User: The target is UDP-4-amino-4,6-dideoxy-N-acetyl-beta-L-altrosamine N-acetyltransferase.

Target sequence: MVRRWRNHPEVRRWMYTDHEISVEEHKEFVENLKRDKRNFYYLVCSEGKLIGVIYLNKVDLHNRNAYFGIYANPEEKIHGAGLILERSAISLAFEVAGLHTLKLEVIEDNERATNFYKRMGFVEEGRLREFVFKDGRWKDVIVMGMINPASERAL

Starting nanobody, numbered sequentially along the chain: QVQLVETGGGLVQPGGSLRLSCTASGFTFGISAMNWVRQAPGKGLEWLSGIIGNGNTSYYADSVKGRFTISRDNAKNTLYLQMNSLQPDDTAVYFCAKEKLTLTPGGIIVEPFGYWGQGTQVTVSS

Predicted starting complex, target first:
Amino acid sequence: MVRRWRNHPEVRRWMYTDHEISVEEHKEFVENLKRDKRNFYYLVCSEGKLIGVIYLNKVDLHNRNAYFGIYANPEEKIHGAGLILERSAISLAFEVAGLHTLKLEVIEDNERATNFYKRMGFVEEGRLREFVFKDGRWKDVIVMGMINPASERAL
Amino acid sequence: QVQLVETGGGLVQPGGSLRLSCTASGFTFGISAMNWVRQAPGKGLEWLSGIIGNGNTSYYADSVKGRFTISRDNAKNTLYLQMNSLQPDDTAVYFCAKEKLTLTPGGIIVEPFGYWGQGTQVTVSS
């Protein structure tokens, strides 16, 4: 399972396990996380199944915000994986890490992702015009955000 | 500490209705997905319904779809299950449940029903 993932560019960034992670591979992964205080990657397991990856990027602990993303296991289709990953990411960011704001970016023509995040409580906050070149044209990137309802709003 | 307290169970005749409540404390209720599960006598846990933190999306097992409605009131930290058209095989102890995240050096372990209450008995009998 993990070996088939290794050839996928997005999967390689957060591959934590290659069936059985060696002590050296785990040690190297942890050391890279320590050196990159702004980016965190987590493998997510539920009921003995590997669901996917949650990541937080550009983490700013002073202003308590981050960007996030999820990536479902491409090799074992698990019903509801996206929902499990999304709700776990929100809990990780807001309850465990104490962040105030989460952001994400989605390319304009990915309506499934946009609608999924809107249902989860994300609000469109902006648009980066012609930010990526893909499929033979320049495309906008939609910026969406969610504010932690339990955060203190004043200092 | 997470606390979940179910109420609203009781004895009801076939075809009847009940509304269960679950009062939550010790966590940020408004961002937490919540579930209802039940355990009939001599059987394992059966997942019935789930709802995301903001209440915008709800999910149902086929066995209860159309008869049960999950909802939440985040201002009151309360989860609900409206149960209609109850039948004898709906007899069970009903629990609300919250998923539990455990951080490990290797990642996150998600237990879908890692926190649950004492339960409330629902008995459907003539």

Every structure and effect on binding here comes from computation, not experiment.

The first round makes Val110Gly and Pro112Arg in the binder. Does this variant bind worse than the parent sequence, the best design so far?

Model: Yes, it is predicted to bind worse. In the parent's CDR3, Val110 makes backbone hydrogen bonds to target Cys45 and Ser46, and Pro112 rests against target Glu47. Adding glycine and removing proline may loosen the loop, but the variant has no reliable pose to confirm that.

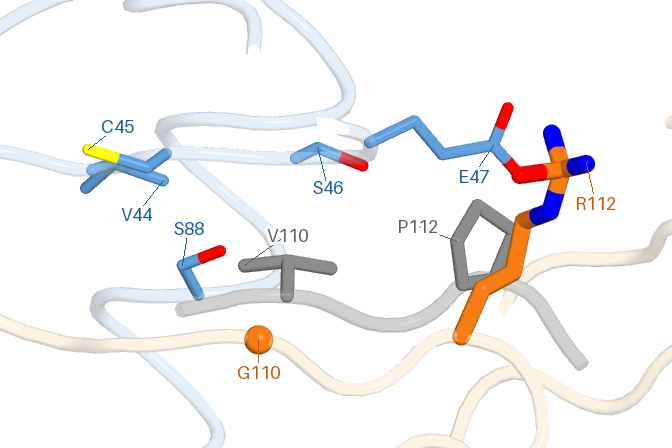
Val110Gly and Pro112Arg near target Cys45, Ser46 and Glu47, with old side chains gray, new ones orange and target residues blue. These views use one predicted model apiece and draw its polar contacts as dashes; the text follows the consensus of the predictions, so the two can differ.

User: Tag the Leu103Trp, Ile108Met and Ile109Met variant as better, worse or tied.

Model: Worse, by prediction. In CDR3, Leu103 lies against target Leu92 and Val96, Ile108 against target Tyr42, Val44 and Leu92, and Ile109 grazes target Cys45. Tryptophan may crowd this hydrophobic patch, though the new contacts are uncertain.

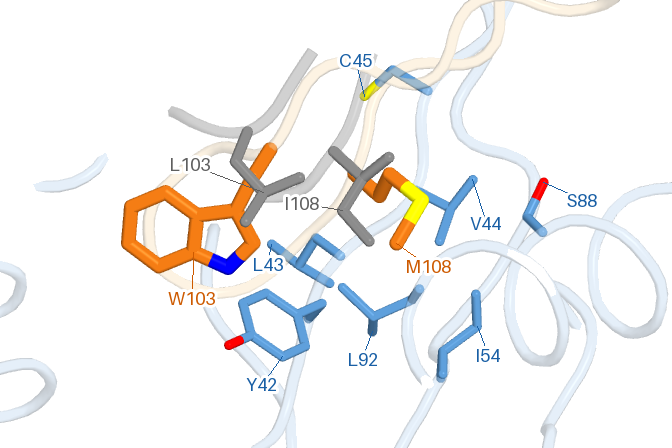
Ile108Met and Leu103Trp overlaid on the parent's pose, near target Tyr42, Val44 and Leu92.

User: Tell me whether Asn54Asp with Leu101Thr affects binding.

Model: It seems to: predicted binding weakens. Asn54 in CDR2 hydrogen-bonds to the backbone of target Arg119 and Met120, while Leu101 in CDR3 touches target Ser88. The variant cannot be placed confidently, but aspartate lacks the amide's hydrogen-bond donor and threonine offers less nonpolar surface. Either could matter.

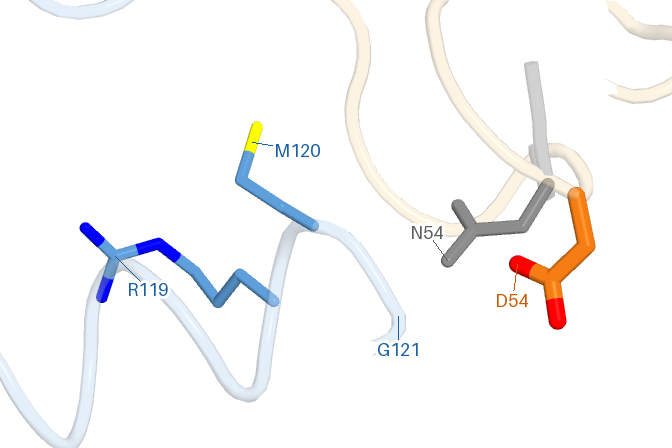
Asn54Asp overlaid on the parent's pose, near target Arg119, Met120 and Gly121.

User: Judge Leu103Tyr: does binding drop?

Model: Yes, modelled binding drops. With no dependable pose, the reason is an inference: target Leu92 and Val96 may accommodate an aliphatic side chain more easily than a large ring.

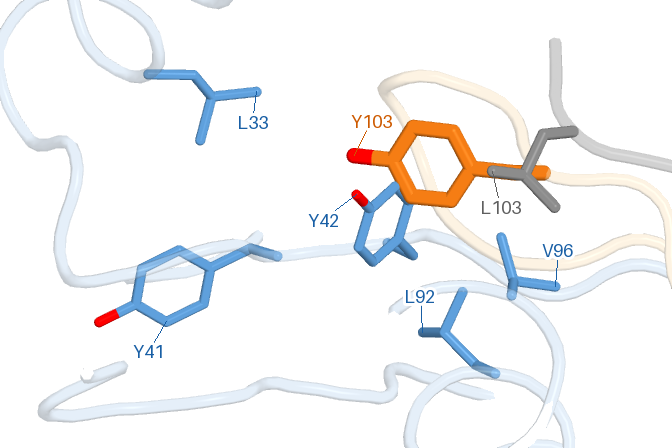
Leu103Tyr overlaid on the parent's pose, near target Tyr42, Leu92 and Val96.

User: Is Leu101Asp worse at binding than the parent sequence?

Model: Yes, it is predicted to be far worse. The variant's placement is unresolved, but burying a charge where leucine meets target Ser88 would probably be costly.

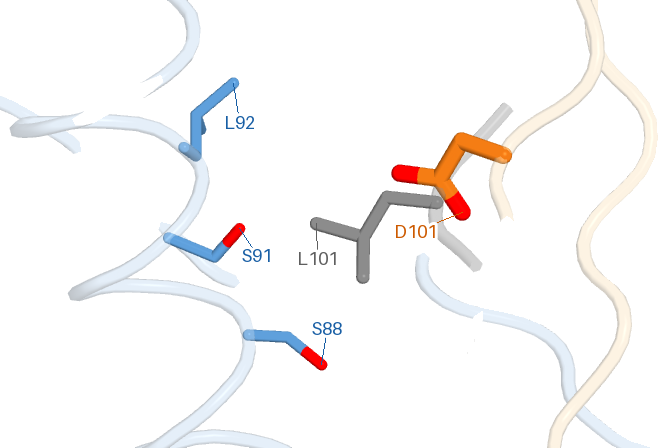
Leu101Asp overlaid on the parent's pose, near target Ser88, Ser91 and Leu92.

User: Tag Ile108Trp with Pro112Tyr: better, worse or tie?

Model: Worse, by a large computed margin. Binder Ile108 pairs its backbone with target Leu43 and Cys45, and binder Pro112 meets target Glu47. Bulky rings could disrupt this fit along the target's strand, although no trustworthy pose shows how.

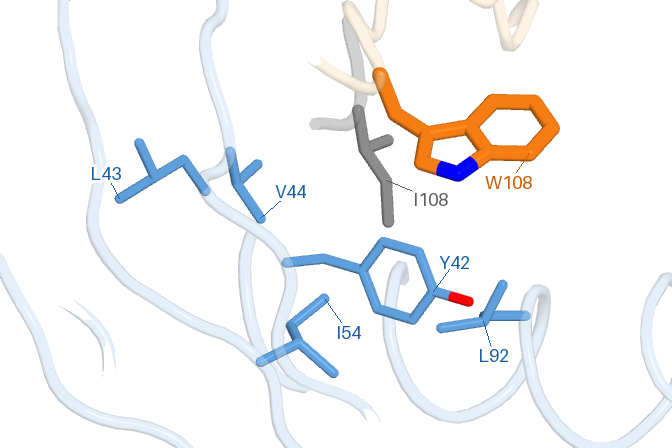
Ile108Trp overlaid on the parent's pose, near target Tyr42, Leu43 and Val44.

User: Tell me whether Asn54Trp with Val110Gln affects binding.

Model: It doesn't appear to: predicted binding is about the same, so the parent sequence stays. The pose shifts, and binder Trp54 trades asparagine's hydrogen bonds for contact with target Met146 and Pro149. Binder Gln110 keeps the backbone bonds, adds a hydrogen bond to target Ser46 and reaches target Ile84. Gains and losses may cancel.

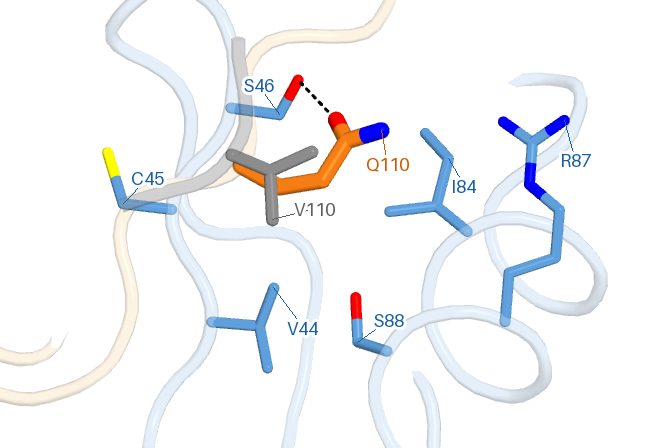
Val110Gln near target Cys45, Ser46 and Ile84.

User: Judge Ala33Phe with Leu103Val: does binding drop?

Model: No, predicted binding climbs sharply, and this becomes the parent sequence. Phe33 in CDR1 keeps alanine's contact with target Arg87 and extends to target Leu83, plausibly covering more of that helix. Binder Val103 only brushes target Tyr42, Leu92 and Val96, and binder Thr28 stops packing against target Glu95. Neither change can be credited alone.

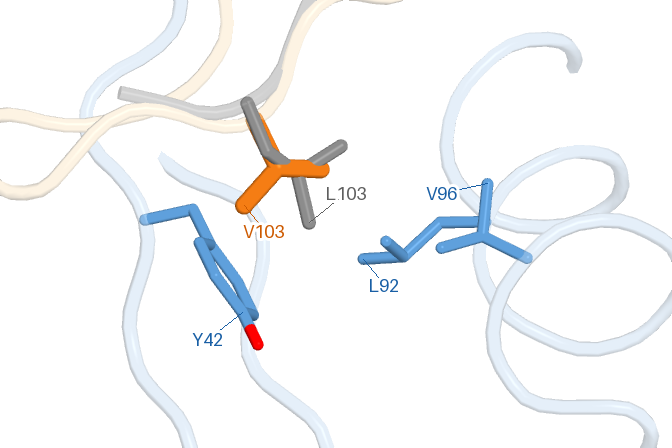
Leu103Val near target Tyr42, Leu92 and Val96.

User: Is the Phe33Leu, Val103Asn and Val110Ser variant worse than the parent sequence?

Model: Yes, far worse in the prediction. It removes the ring beside target Leu83 and Arg87, puts a polar amide near the hydrophobic patch, and replaces a strand-favoring valine beside target Cys45. Any of these could hurt, and the new contacts are unclear.

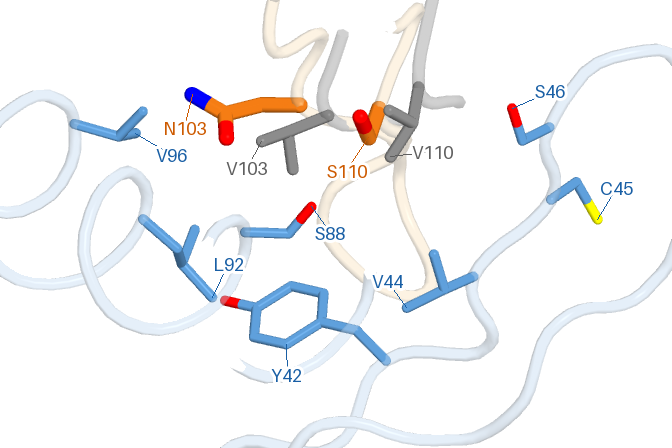
Val110Ser and Val103Asn overlaid on the parent's pose, near target Cys45, Ser46, Leu92 and Val96.

User: Tag Glu99Gln: better, worse or tie?

Model: Worse, as computed. Glu99 in CDR3 forms a salt bridge with target Arg87. Glutamine still touches and hydrogen-bonds to that arginine, which suggests that the negative charge itself matters.

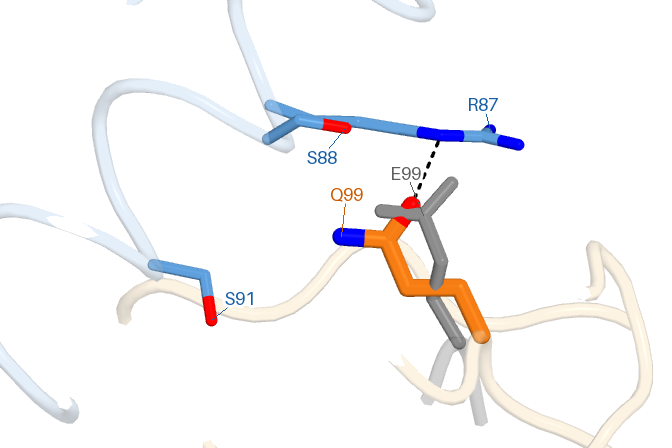
Glu99Gln near target Arg87, Ser88 and Ser91.

User: Tell me whether Tyr59Phe with Ile108Val affects binding.

Model: It seems to: modelled binding weakens. Position 59 in CDR2 switches from target Leu83 to Arg119. Binder Val108 retains the backbone pairing and contact with target Tyr42 but loses target Val44 and Leu92, so it may be too short. New hydrogen bonds from binder Thr57 and Glu99 apparently do not compensate.

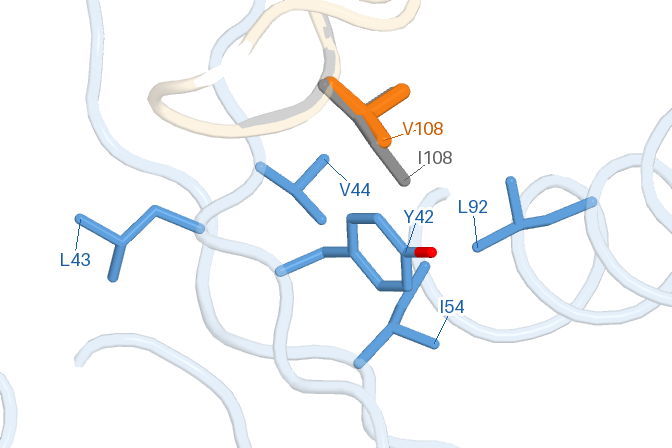
Ile108Val near target Tyr42, Val44 and Leu92.

User: Judge Phe33Ala with Val110Glu: does binding drop?

Model: Yes, predicted binding drops steeply. Binder Ala33 loses target Leu83 and scarcely reaches Arg87. Binder Glu110 keeps the backbone bonds and gains a hydrogen bond to target Ser46, contact with Ile84 and a salt bridge with Arg87. Losing the ring may outweigh these gains, or the glutamate may carry its own cost.

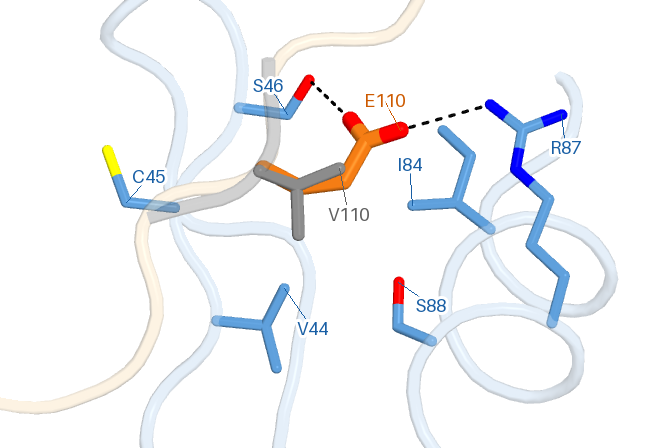
Val110Glu near target Ser46, Ile84 and Arg87.

User: Is Ser32Tyr worse at binding than the parent sequence?

Model: Yes, it is expected to be much worse. Ser32 in CDR1 only grazes target Glu95, whereas tyrosine presses against target Ser91 and Glu95. Binder Glu99 gains a hydrogen bond to that serine, but binder Thr28 loses its backbone bond to Glu95. The extra bulk may displace the loop.

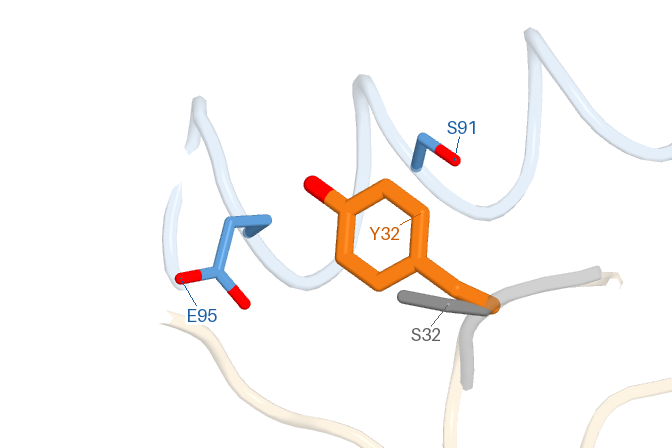
Ser32Tyr near target Ser91 and Glu95, with the parent overlaid on the variant's pose.

User: Tag Gly30Ala, Tyr59Ile and Ile108Leu together: better, worse or tie?

Model: Better, by prediction, and all three enter the parent sequence. Ala30 in CDR1 now brushes target Pro149, while binder Ile59 touches target Leu83 more lightly than tyrosine does. Binder Leu108 keeps the backbone pairing and contact with target Tyr42 and Val44, but loses Leu92. Binder Phe33 also loses target Leu83. These contacts do not explain the gain.

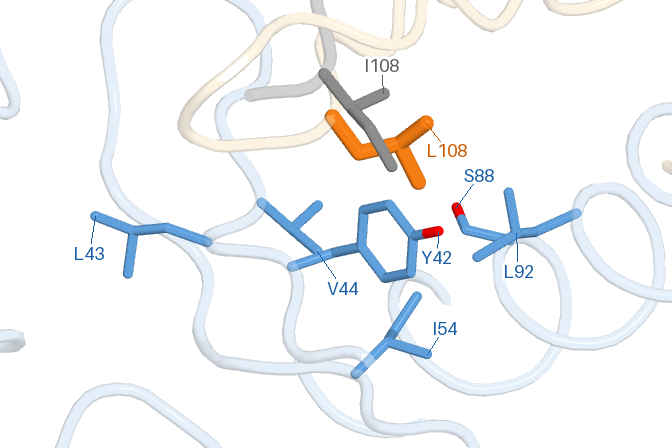
Ile108Leu near target Tyr42, Val44 and Leu92, with the parent overlaid on the variant's pose.

User: Tell me whether Ile52Tyr with Thr104Lys affects binding.

Model: It seems to: computed binding weakens greatly. Ile52 in CDR2 sits against target Leu83 and Met120, and tyrosine exchanges Leu83 for target Phe116. Binder position 104 makes no lasting contact either way. The ring may fit this nonpolar site poorly, though lysine's charge could also contribute.

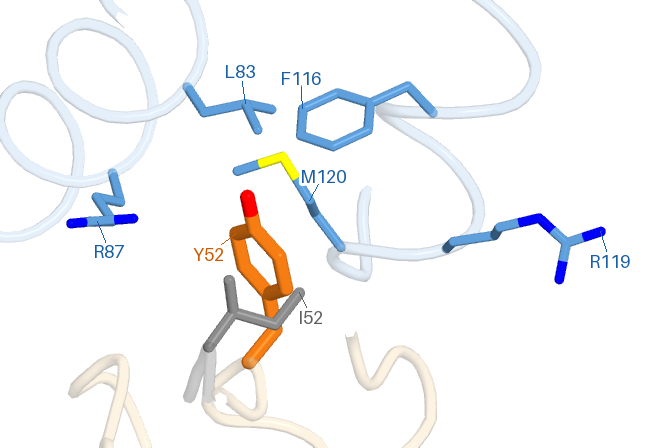
Ile52Tyr near target Leu83, Phe116 and Met120.

User: Judge Phe33Pro with Glu99Asp: does binding drop?

Model: Yes, predicted binding falls sharply. Binder Pro33 still meets target Arg87 and adds Ile90, and binder Asp99 keeps the salt bridge. However, the pose shifts, and binder Asn54 loses its hydrogen bond to target Arg119, while binder Thr28 and Pro112 lose contacts. Proline's rigidity or aspartate's shorter reach may force a poorer fit.

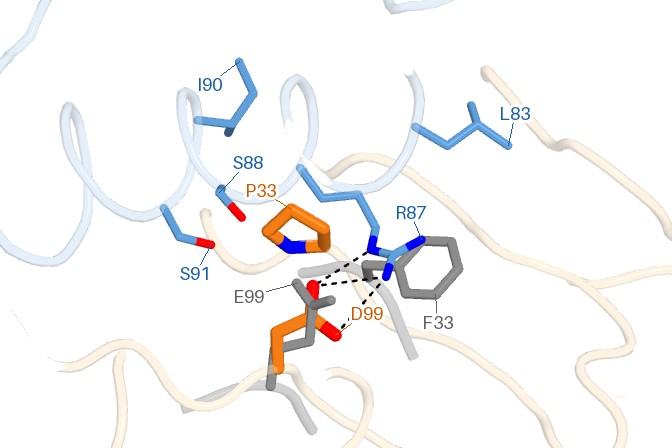
Phe33Pro and Glu99Asp near target Leu83, Arg87 and Ile90.

User: Is Gly107Leu worse at binding than the parent sequence?

Model: No, it is predicted to be better and is carried forward. Like glycine, Leu107 in CDR3 only skims target Tyr42 and Leu43, adding a light touch on Cys45. Binder Val103 now settles against target Leu92 and Val96, while binder Leu101 leaves target Ser88. The benefit may come indirectly from reshaping the loop.

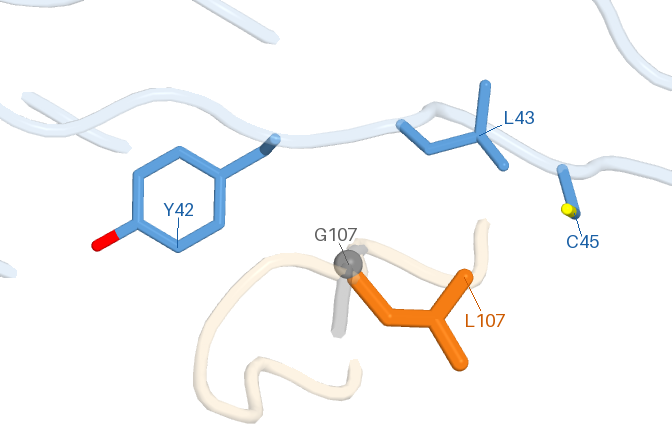
Gly107Leu near target Tyr42, Leu43 and Cys45.

User: Which design ranks best overall?

Model: The one carrying Gly30Ala, Ala33Phe, Tyr59Ile, Leu103Val, Gly107Leu and Ile108Leu. It has a confidently modelled interface and is predicted to bind far better than the start.

Its sequence: QVQLVETGGGLVQPGGSLRLSCTASGFTFAISFMNWVRQAPGKGLEWLSGIIGNGNTSIYADSVKGRFTISRDNAKNTLYLQMNSLQPDDTAVYFCAKEKLTVTPGLLIVEPFGYWGQGTQVTVSS

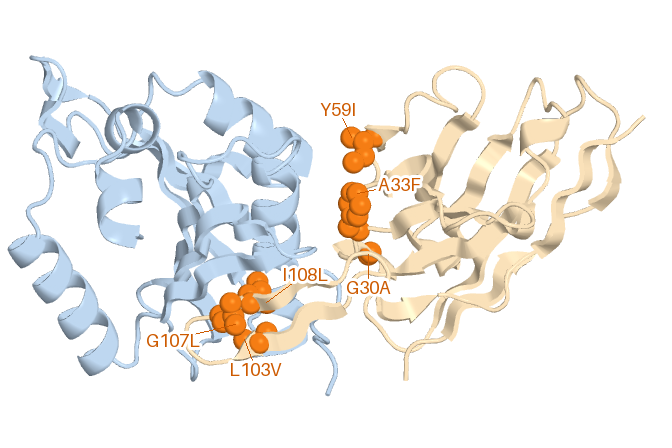
The whole complex, with the target pale blue, the binder pale orange and side chains that differ from the start as orange spheres.

User: What does this target want from a binder?

Model: The predictions favor a CDR3 whose backbone, at positions 106, 108 and 110, pairs with the target strand at Leu43 and Cys45. Aliphatic binder residues Val103 and Leu108 cover target Tyr42, Val44, Leu92 and Val96, and leucine is preferred to glycine at binder position 107.

Along the target's helices, the predictions favor a negatively charged binder Glu99 facing target Arg87 and a nonpolar binder Leu101 beside target Ser91. They also support binder Phe33 against target Arg87, binder Ile52 against target Met120 and binder Asn54 bonding to the nearby backbone, though that evidence comes from combined changes, and one variant with Trp54 ties.

Single changes argue against tyrosine at binder positions 32 and 103, aspartate at 101 and loss of the charge at 99. Combined changes caution, less firmly, against tryptophan or valine at 108, tyrosine at 52 and removing the ring at 33. Added contacts alone do not ensure better predicted binding.